# A minibinder on the surface of a C-type lectin domain

The starting design was a helical minibinder of 87 residues that laid its first and third helices against a C-type lectin domain-containing protein from Cyprinodontoidei. All structures and effects on binding described here came from prediction, not from experiment.

Target sequence: MAAGLVFTLVLGLSFGLWDGADAGCQLRAPTKLDCPAGWSWFERRCFVFVRYKKSWAAAEKYCLSLDSHLASYHSAEEYKFIRNLVHQATGKHTETWIGGYDSAQERTWFWSDGSKFMVTNWGPGEPNNGRGIEDCMDINIKGQDNVNDDDCAKKLPFICVIPV

Starting design: GEEEEEMYEEMLEEYDEMLVEYEDAELDEEDYEEIYEAMREIVIFLKENHLTKHLKWFIKRVKAYFSDDPEALKKMEPKIKELEKLL

Predicted structure:
Amino acid sequence: MAAGLVFTLVLGLSFGLWDGADAGCQLRAPTKLDCPAGWSWFERRCFVFVRYKKSWAAAEKYCLSLDSHLASYHSAEEYKFIRNLVHQATGKHTETWIGGYDSAQERTWFWSDGSKFMVTNWGPGEPNNGRGIEDCMDINIKGQDNVNDDDCAKKLPFICVIPV
Amino acid sequence: GEEEEEMYEEMLEEYDEMLVEYEDAELDEEDYEEIYEAMREIVIFLKENHLTKHLKWFIKRVKAYFSDDPEALKKMEPKIKELEKLL
């Protein structure tokens, strides 16, 4: 009796009989090799720290020119990665713009890349009532391990992300 | 290969450091020429080392730097077009 015929079904029945050479860029999962030079890979997204100091809007325009957005994060791990990216680039926890804003409606926060906003690590007393002038999100105010709202006209370095 | 990729990343770092020095300055024609020559050096390096995928990203990077300054972008536009002809 051939009871030893264990057909371990290959769960790798992929939809792609593909060589990756055709139009496959849109059909295969990105890897760290798909990040542009100088960008850092984290969980299928590419991030870059930009040392030029710009207002929040100018920073978003910079990122948009790179087919990217100011960075969003969607987990504590991704937030920690972003914070470490800044530390690696500058040697300290430098105050830095990321993609959160509420300028369209006070207290209604959005990510500039359009992804779902679910931030829970606001600093003590944040977001405060900046009255239209504190409508933008940064990290590392005074080196603190949290996010804050700040005056969008403030010039800070920033992080771009290629959206998923 | 990998050696040329690392050289490109070092050239980008030097380029960024140069641009930081211009951050708060009113740029004159000599400044625009200096920036153009730095950009041209990188474009030539990328072409000579067959790093074609980086050319498009570098041109985007050049345009991104000036994206919030229409006057600077207007002055740089002819120089950027010259770089694009090298593609």
């Amino acid at each position: 009796m051939a009871a030893g015929l264990v057909f371990t079904l290959v769960l790798g029945l992929s939809f792609g009989l593909w060589d990756g050479a055709d139009a496959g860029c849109q059909l295969r999962a990105p890897t760290k090799l798909d990040c542009p030079a100088g960008w850092s890979w984290f969980e299928r997204r590419c991030f870059v720290f930009v040392r030029y100091k710009k207002s929040w809007a100018a920073a978003e325009k910079y990122c948009l020119s790179l087919d990217s957005h100011l960075a969003s994060y969607h987990s504590a791990e991704e937030y920690k990665f972003i914070r470490n990216l800044v530390h690696q680039a500058t040697g300290k926890h430098t105050e830095t713009w990321i993609g959160g804003y509420d300028s369209a409606q006070e207290r209604t926060w959005f990510w500039s890349d359009g992804s779902k906003f679910m931030v829970t690590n606001w600093g003590p007393g944040e977001p405060n009532n900046g009255r239209g002038i504190e409508d933008c999100m940064d990290i590392n105010i005074k080196g603190q391990d949290n996010v804050n709202d700040d005056d969008c006209a403030k010039k800070l370095p920033f992080i771009c992300v290629i959206p998923v | 290969g990998e050696e040329e990729e690392e050289m490109y990343e070092e050239m980008l770092e030097e380029y960024d450091e140069m641009l930081v020095e211009y951050e708060d300055a009113e740029l004159d024609e000599e400044d625009y020429e200096e920036i153009y020559e730095a950009m041209r050096e990188i474009v030539i390096f990328l072409k000579e080392n067959h790093l074609t995928k980086h050319l498009k990203w570098f041109i985007k990077r050049v345009k991104a730097y000036f994206s919030d300054d229409p006057e600077a972008l207007k002055k740089m536009e002819p120089k950027i077009k010259e770089l694009e002809k090298l593609l």

Binder helix 1 ran along the target's loops, with Tyr8 on target Ala37 and with Asp16, Leu19 and Val20 gathered around target Tyr52. Helix 3 set Trp57 and Ala64 against a largely hydrophobic patch around target Leu66. From the binder's loops, Glu23 reached the backbone of target Lys53, and Asp68 paired with target Lys54. Each design was made from the best one so far, called the parent.

## The contact faces of helices 1 and 3

The first swap, Val20Ile, enlarged a helix 1 residue that rested on target Arg51 and Tyr52. Against the parent, predicted binding came out about equivalent, and valine stayed. Isoleucine met the same residues in a shifted pose, so the extra carbon apparently added little.

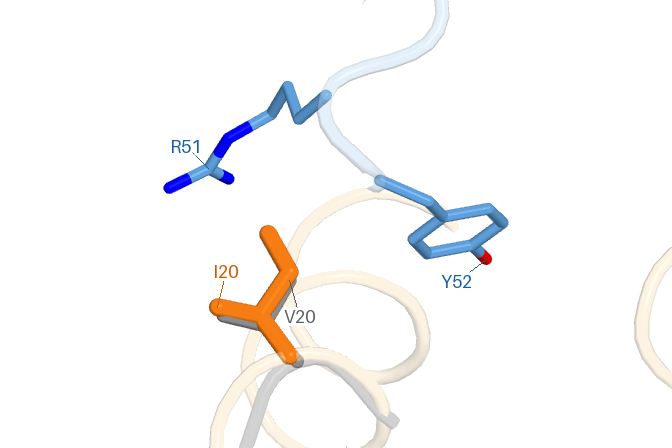
Val20Ile beside target Arg51 and Tyr52, with the old side chain in gray, the new one in orange and target residues in blue. Here and below, any dashes link polar atoms that lie close in one sampled model; the discussion ignores those that don't recur across predictions.

Lys60His replaced the helix 3 lysine that formed a salt bridge with target Asp67. The model suggested that this hindered recognition, and the swap was dropped. The binder could not be placed reliably. Histidine is shorter and mostly neutral, so it probably could not sustain the charge pair.

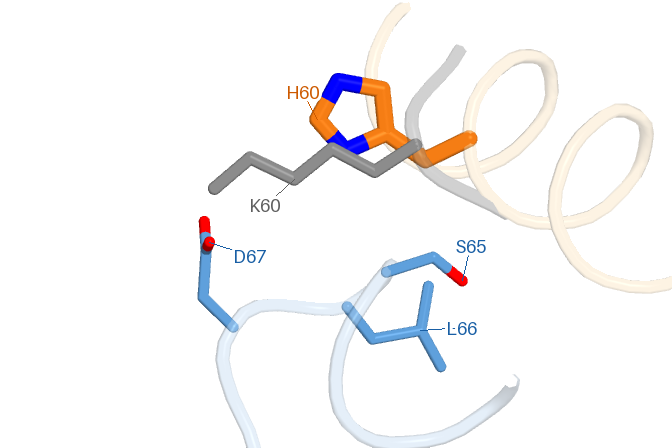
Lys60His with target Ser65, Leu66 and Asp67.

Trp57Phe trimmed the helix 3 ring that lay against target Pro36, Trp39 and Leu66. Predicted affinity improved, and this design became the parent. Phenylalanine kept those partners, while the pose shifted and binder Leu12 settled onto target Ala37. The smaller ring may have let the helices seat more comfortably.

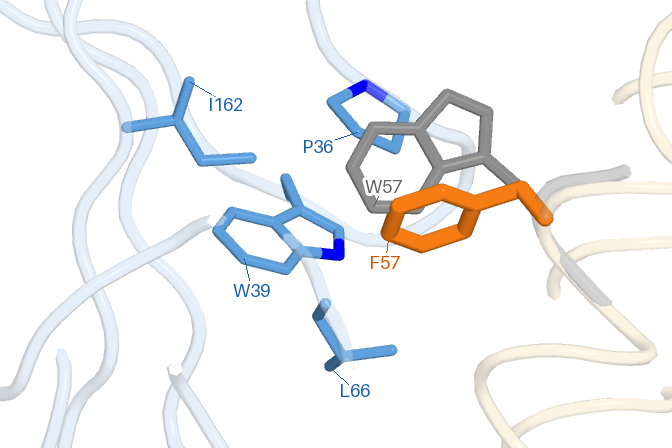
Trp57Phe among target Pro36, Trp39, Leu66 and Ile162.

## Helix 1 at target Ala37

Leu12Met put an unbranched chain in place of the leucine now touching target Ala37. Modelled binding was far weaker, so leucine stayed. Methionine found no steady contact, and the binder moved. Its His54 reached target Ala37 and its Arg61 hydrogen-bonded to target Tyr62, but Phe57 lost target Trp39 and Leu66, and Ala64 also lost Leu66. The new contacts presumably did not repay that hydrophobic packing.

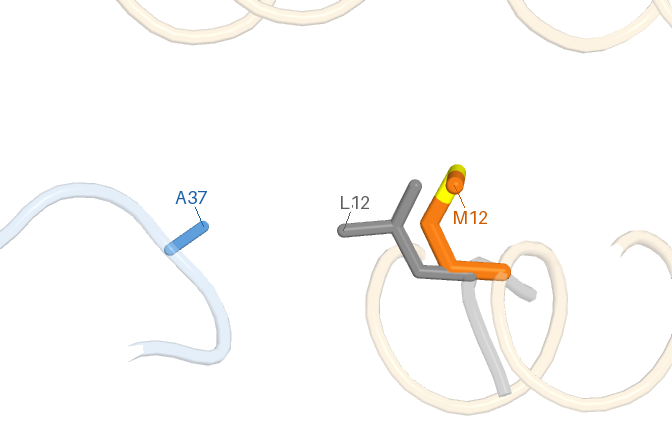
Leu12Met opposite target Ala37.

Leu12Val shortened the same side chain facing target Ala37. Frankly, the prediction looked like a long step backward, and the parent stood. Valine had no lasting hold on the target, perhaps because it reaches less far and suits a helix less well.

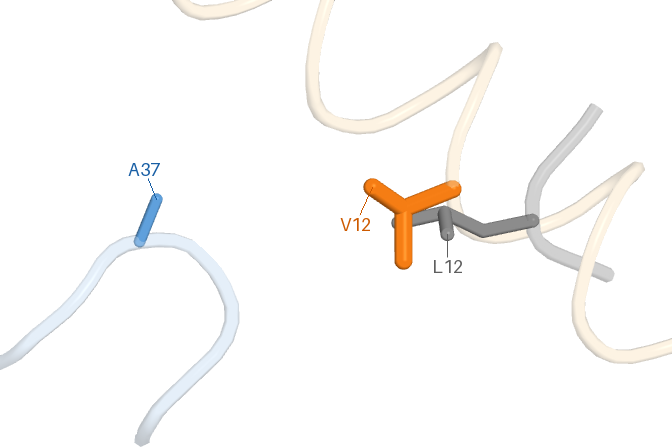
Leu12Val opposite target Ala37.

## Across the helices and their adjoining loops

Glu6Lys+Glu9Leu+Val20Leu+Tyr65Phe altered both contact helices. Glu6 had no steady partner, Glu9 lay on target Ala37 and Gly38, and Val20 on target Arg51 and Tyr52. Tyr65 touched target Tyr52 and made a backbone hydrogen bond to target Lys54. The computed result was about level with the parent, and none of the swaps was kept. Leu9 retained target Ala37, Leu20 and Phe65 retained their packing partners, and binder Leu12 lost its contact. Gains and losses may have cancelled.

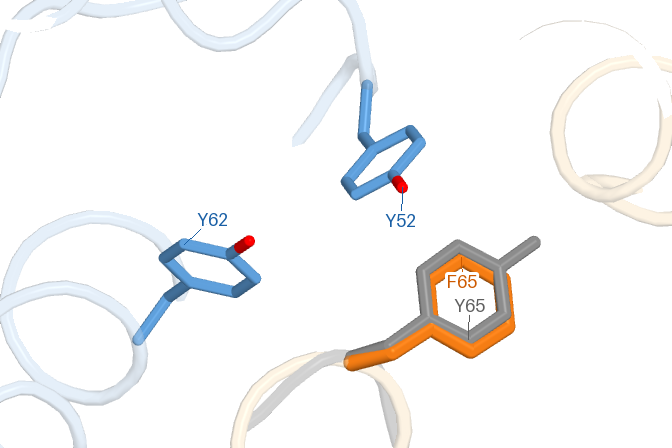
Tyr65Phe with target Tyr52 and Tyr62.

Ser67Asp added a charge to the loop after helix 3, where serine only grazed target Lys61, Tyr62 and Ser65. The model pointed to poorer recognition, and serine stayed. The aspartate did form a salt bridge with target Lys61, but binder Leu12 came off target Ala37 and binder Ala64 off target Leu66. The bridge seems to have been worth less than the lost packing.

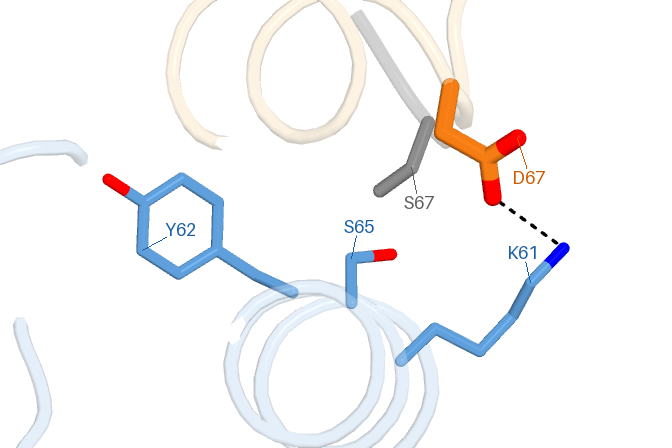
Ser67Asp near target Lys61, Tyr62 and Ser65.

Glu23Arg reversed the charge of the loop residue that leaned on target Lys53 and hydrogen-bonded to its backbone. Predicted affinity declined steeply, and the swap was discarded. In a shifted pose, arginine merely brushed that lysine. It cannot accept a hydrogen bond as glutamate does, and the target's basic Arg51, Lys53 and Lys54 probably repelled it.

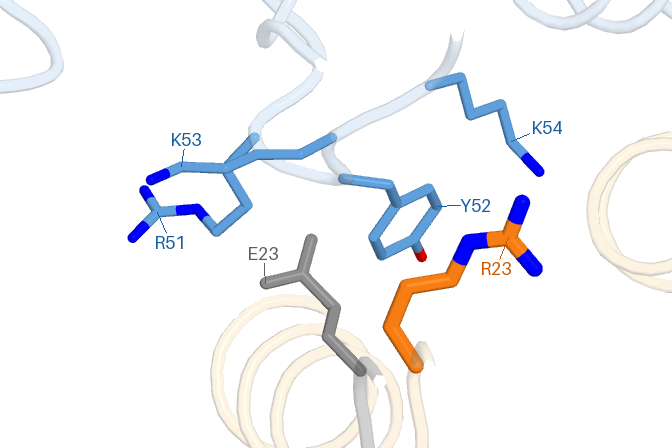
Glu23Arg alongside target Arg51, Tyr52, Lys53 and Lys54.

Leu12His placed a polar ring where leucine met target Ala37. Binding was predicted to be much weaker, and leucine again stayed. No dependable pose emerged. Together with methionine and valine, this suggested a need for leucine's particular shape, possibly within the binder's own fold too, since the design containing Glu9Leu had lost the Leu12 contact at no net cost.

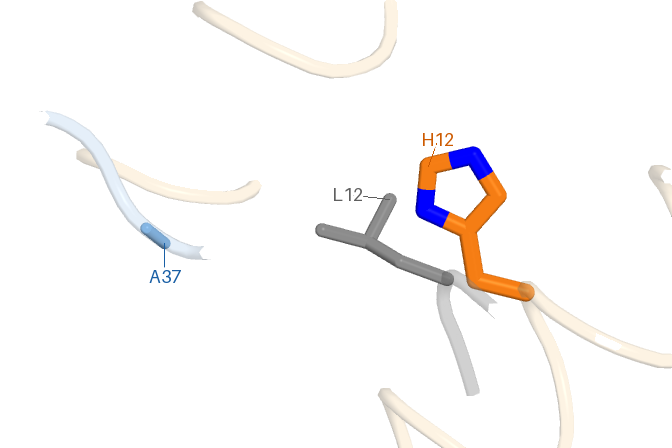
Leu12His opposite target Ala37.

Tyr8Phe+Glu9Tyr+Leu19Tyr+Phe57Ile changed the binder residues covering, respectively, target Ala37, Ala37 and Gly38, Tyr52, and the patch of Pro36, Trp39 and Leu66. In the model this looked like a major setback, and nothing was carried forward. With no trustworthy pose, the contacts could not explain the loss or single out a swap.

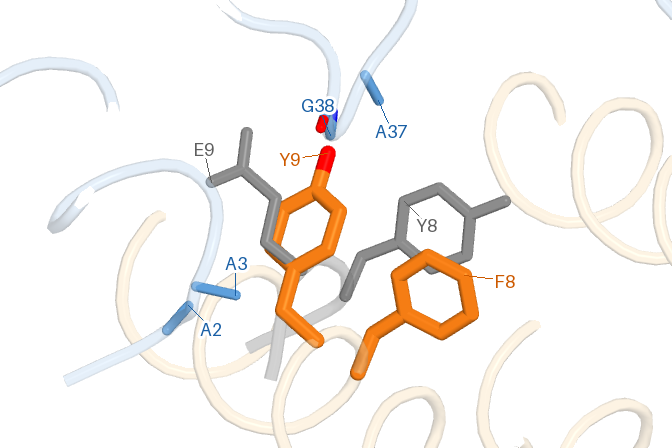
Glu9Tyr and Tyr8Phe with target Ala2, Ala3, Ala37 and Gly38.

Glu9Gln+Glu23Pro+Phe57Leu+Asp68Asn removed the ring on that same patch, along with the acids at target Ala37 and Gly38, at Lys53, and at Lys54 and Ala58. Relative to the parent, predicted binding was far worse, and the design was set aside. Its placement was uncertain. Losing acids beside a basic loop could have hurt, as could losing the ring, but the effects were inseparable.

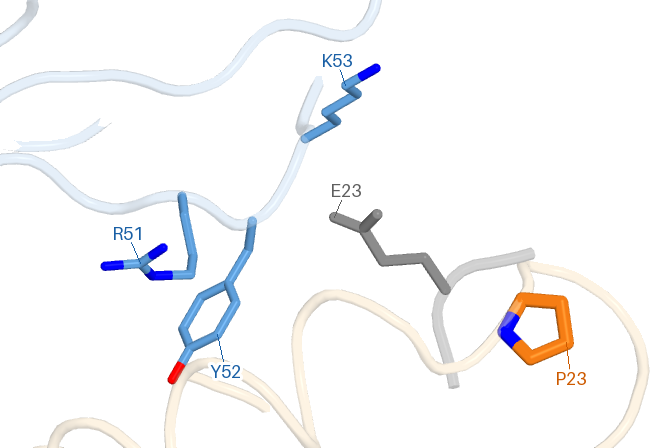
Glu23Pro, with the variant laid onto the parent's pose, beside target Arg51, Tyr52 and Lys53.

Asp68Gly deleted the loop side chain that bridged to target Lys54 and rested on target Ala58. The model indicated severely hindered recognition, so aspartate stayed. There was no convincing pose to inspect, but glycine cannot make the salt bridge and may also have loosened the loop.

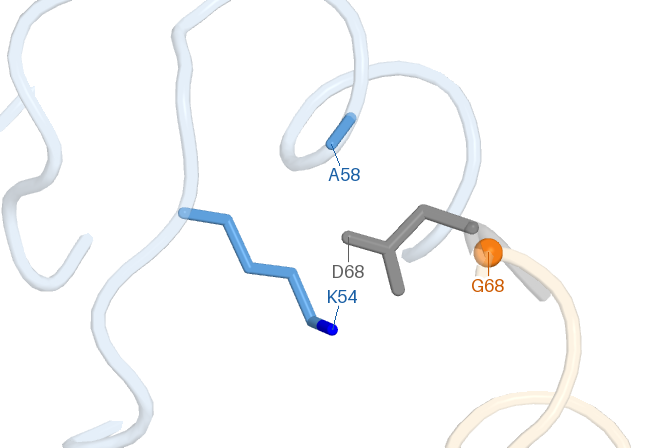
Asp68Gly with target Lys54 and Ala58.

## Around target Tyr52 and Tyr62

Arg61Lys kept the charge of a helix 3 residue that skimmed target Ala37, Tyr62 and Leu66. Predicted affinity rose, making this the new parent. Lysine touched target Tyr52, Tyr62 and Leu66 only lightly, so the contacts did not explain the gain.

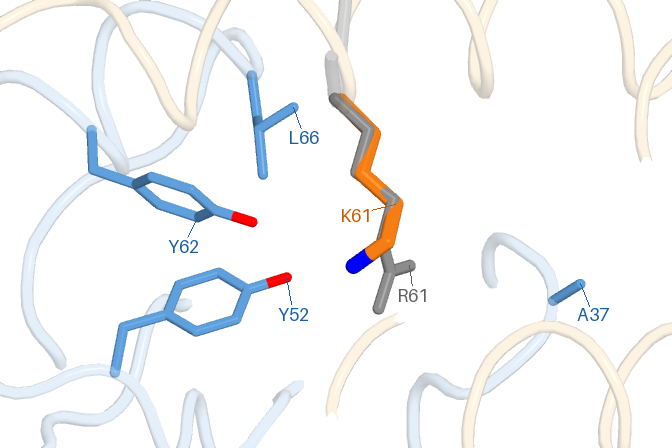
Arg61Lys amid target Ala37, Tyr52, Tyr62 and Leu66.

Tyr8Trp+Glu23Gln+Phe57Tyr+Ala64Ser came next. Tyr8 had touched target Ala37, Glu23 target Tyr52 and Lys53, Phe57 its hydrophobic patch, and Ala64 target Tyr62 and Leu66. Computed binding was far weaker, and the parent remained. The model settled on no reliable pose. New hydroxyls facing nonpolar surface were one plausible cause, though no swap was tested alone.

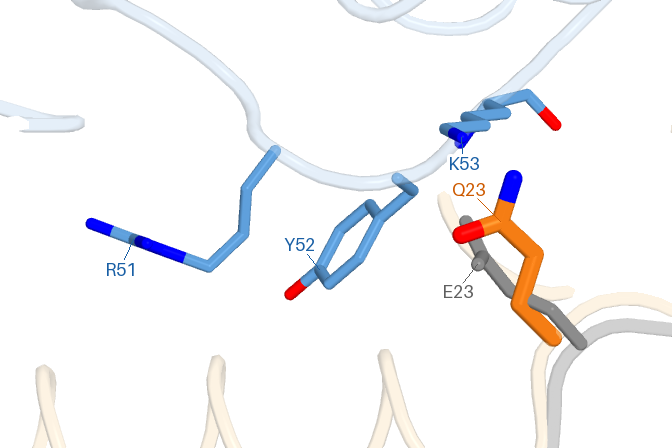
Glu23Gln, with the variant laid onto the parent's pose, beside target Arg51, Tyr52 and Lys53.

Glu17Asp+Leu19Met+Val20Leu+Ala72Gly mainly reworked helix 1. Glu17 had grazed target Arg51, Leu19 lay on target Tyr52, and Val20 on target Arg51, while Ala72 in helix 4 had no steady partner. The prediction looked like an improvement, and all four swaps were kept. Asp17 formed a salt bridge with target Arg51, Met19 stayed on target Tyr52, and Leu20 covered both. Binder Asp16 lost its packing on that pair, and binder Tyr65 its backbone hydrogen bond to target Lys54. The new bridge may have helped, but the credit belonged to the set.

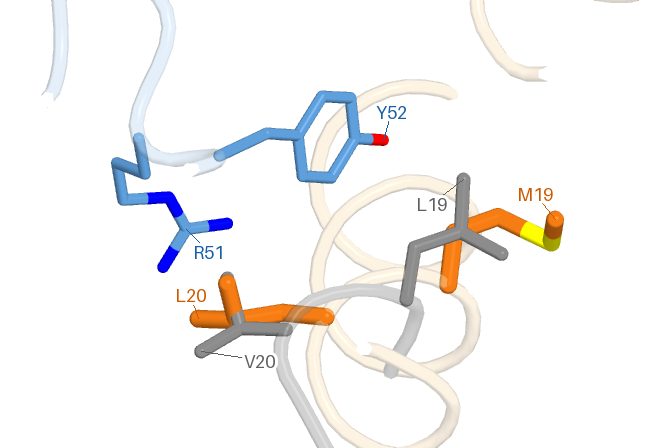
Val20Leu and Leu19Met against target Arg51 and Tyr52.

## The whole interface

The best design carried Glu17Asp+Leu19Met+Val20Leu+Trp57Phe+Arg61Lys+Ala72Gly. It was predicted to bind far better than the start, with a confidently modelled interface.

Final design: GEEEEEMYEEMLEEYDDMMLEYEDAELDEEDYEEIYEAMREIVIFLKENHLTKHLKFFIKKVKAYFSDDPEGLKKMEPKIKELEKLL

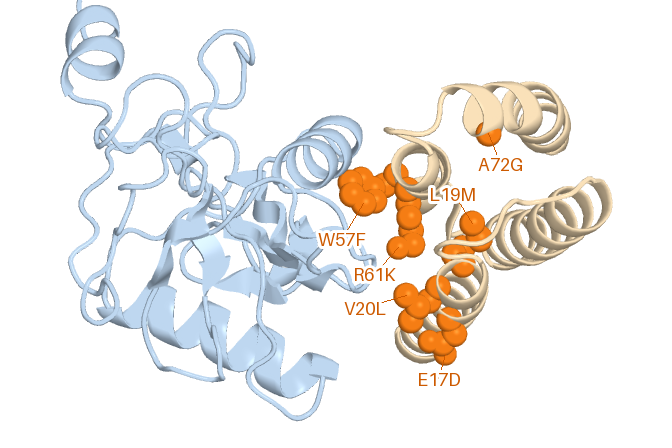
The final complex, with the target in pale blue, the binder in pale orange and side chains that differ from the start as orange spheres.

Along the target's basic loop, the predictions favored binder acids: Asp17 at Arg51, Glu23 at the Lys53 backbone and Asp68 at Lys54. Binder Met19, Leu20 and Tyr65 supplied nonpolar surface around target Tyr52, and Asp16 hydrogen-bonded to it. On helix 3, they favored phenylalanine at 57 against target Pro36, Trp39 and Leu66, with small Ala64 nearby, lysine at 61, and Lys60 paired with target Asp67. Facing target Ala37, binder position 12 preferred leucine to every alternative tried.

The predictions argued against reversing the charge at binder position 23, removing it at 60 or 68, or gaining a peripheral salt bridge at the expense of hydrophobic packing.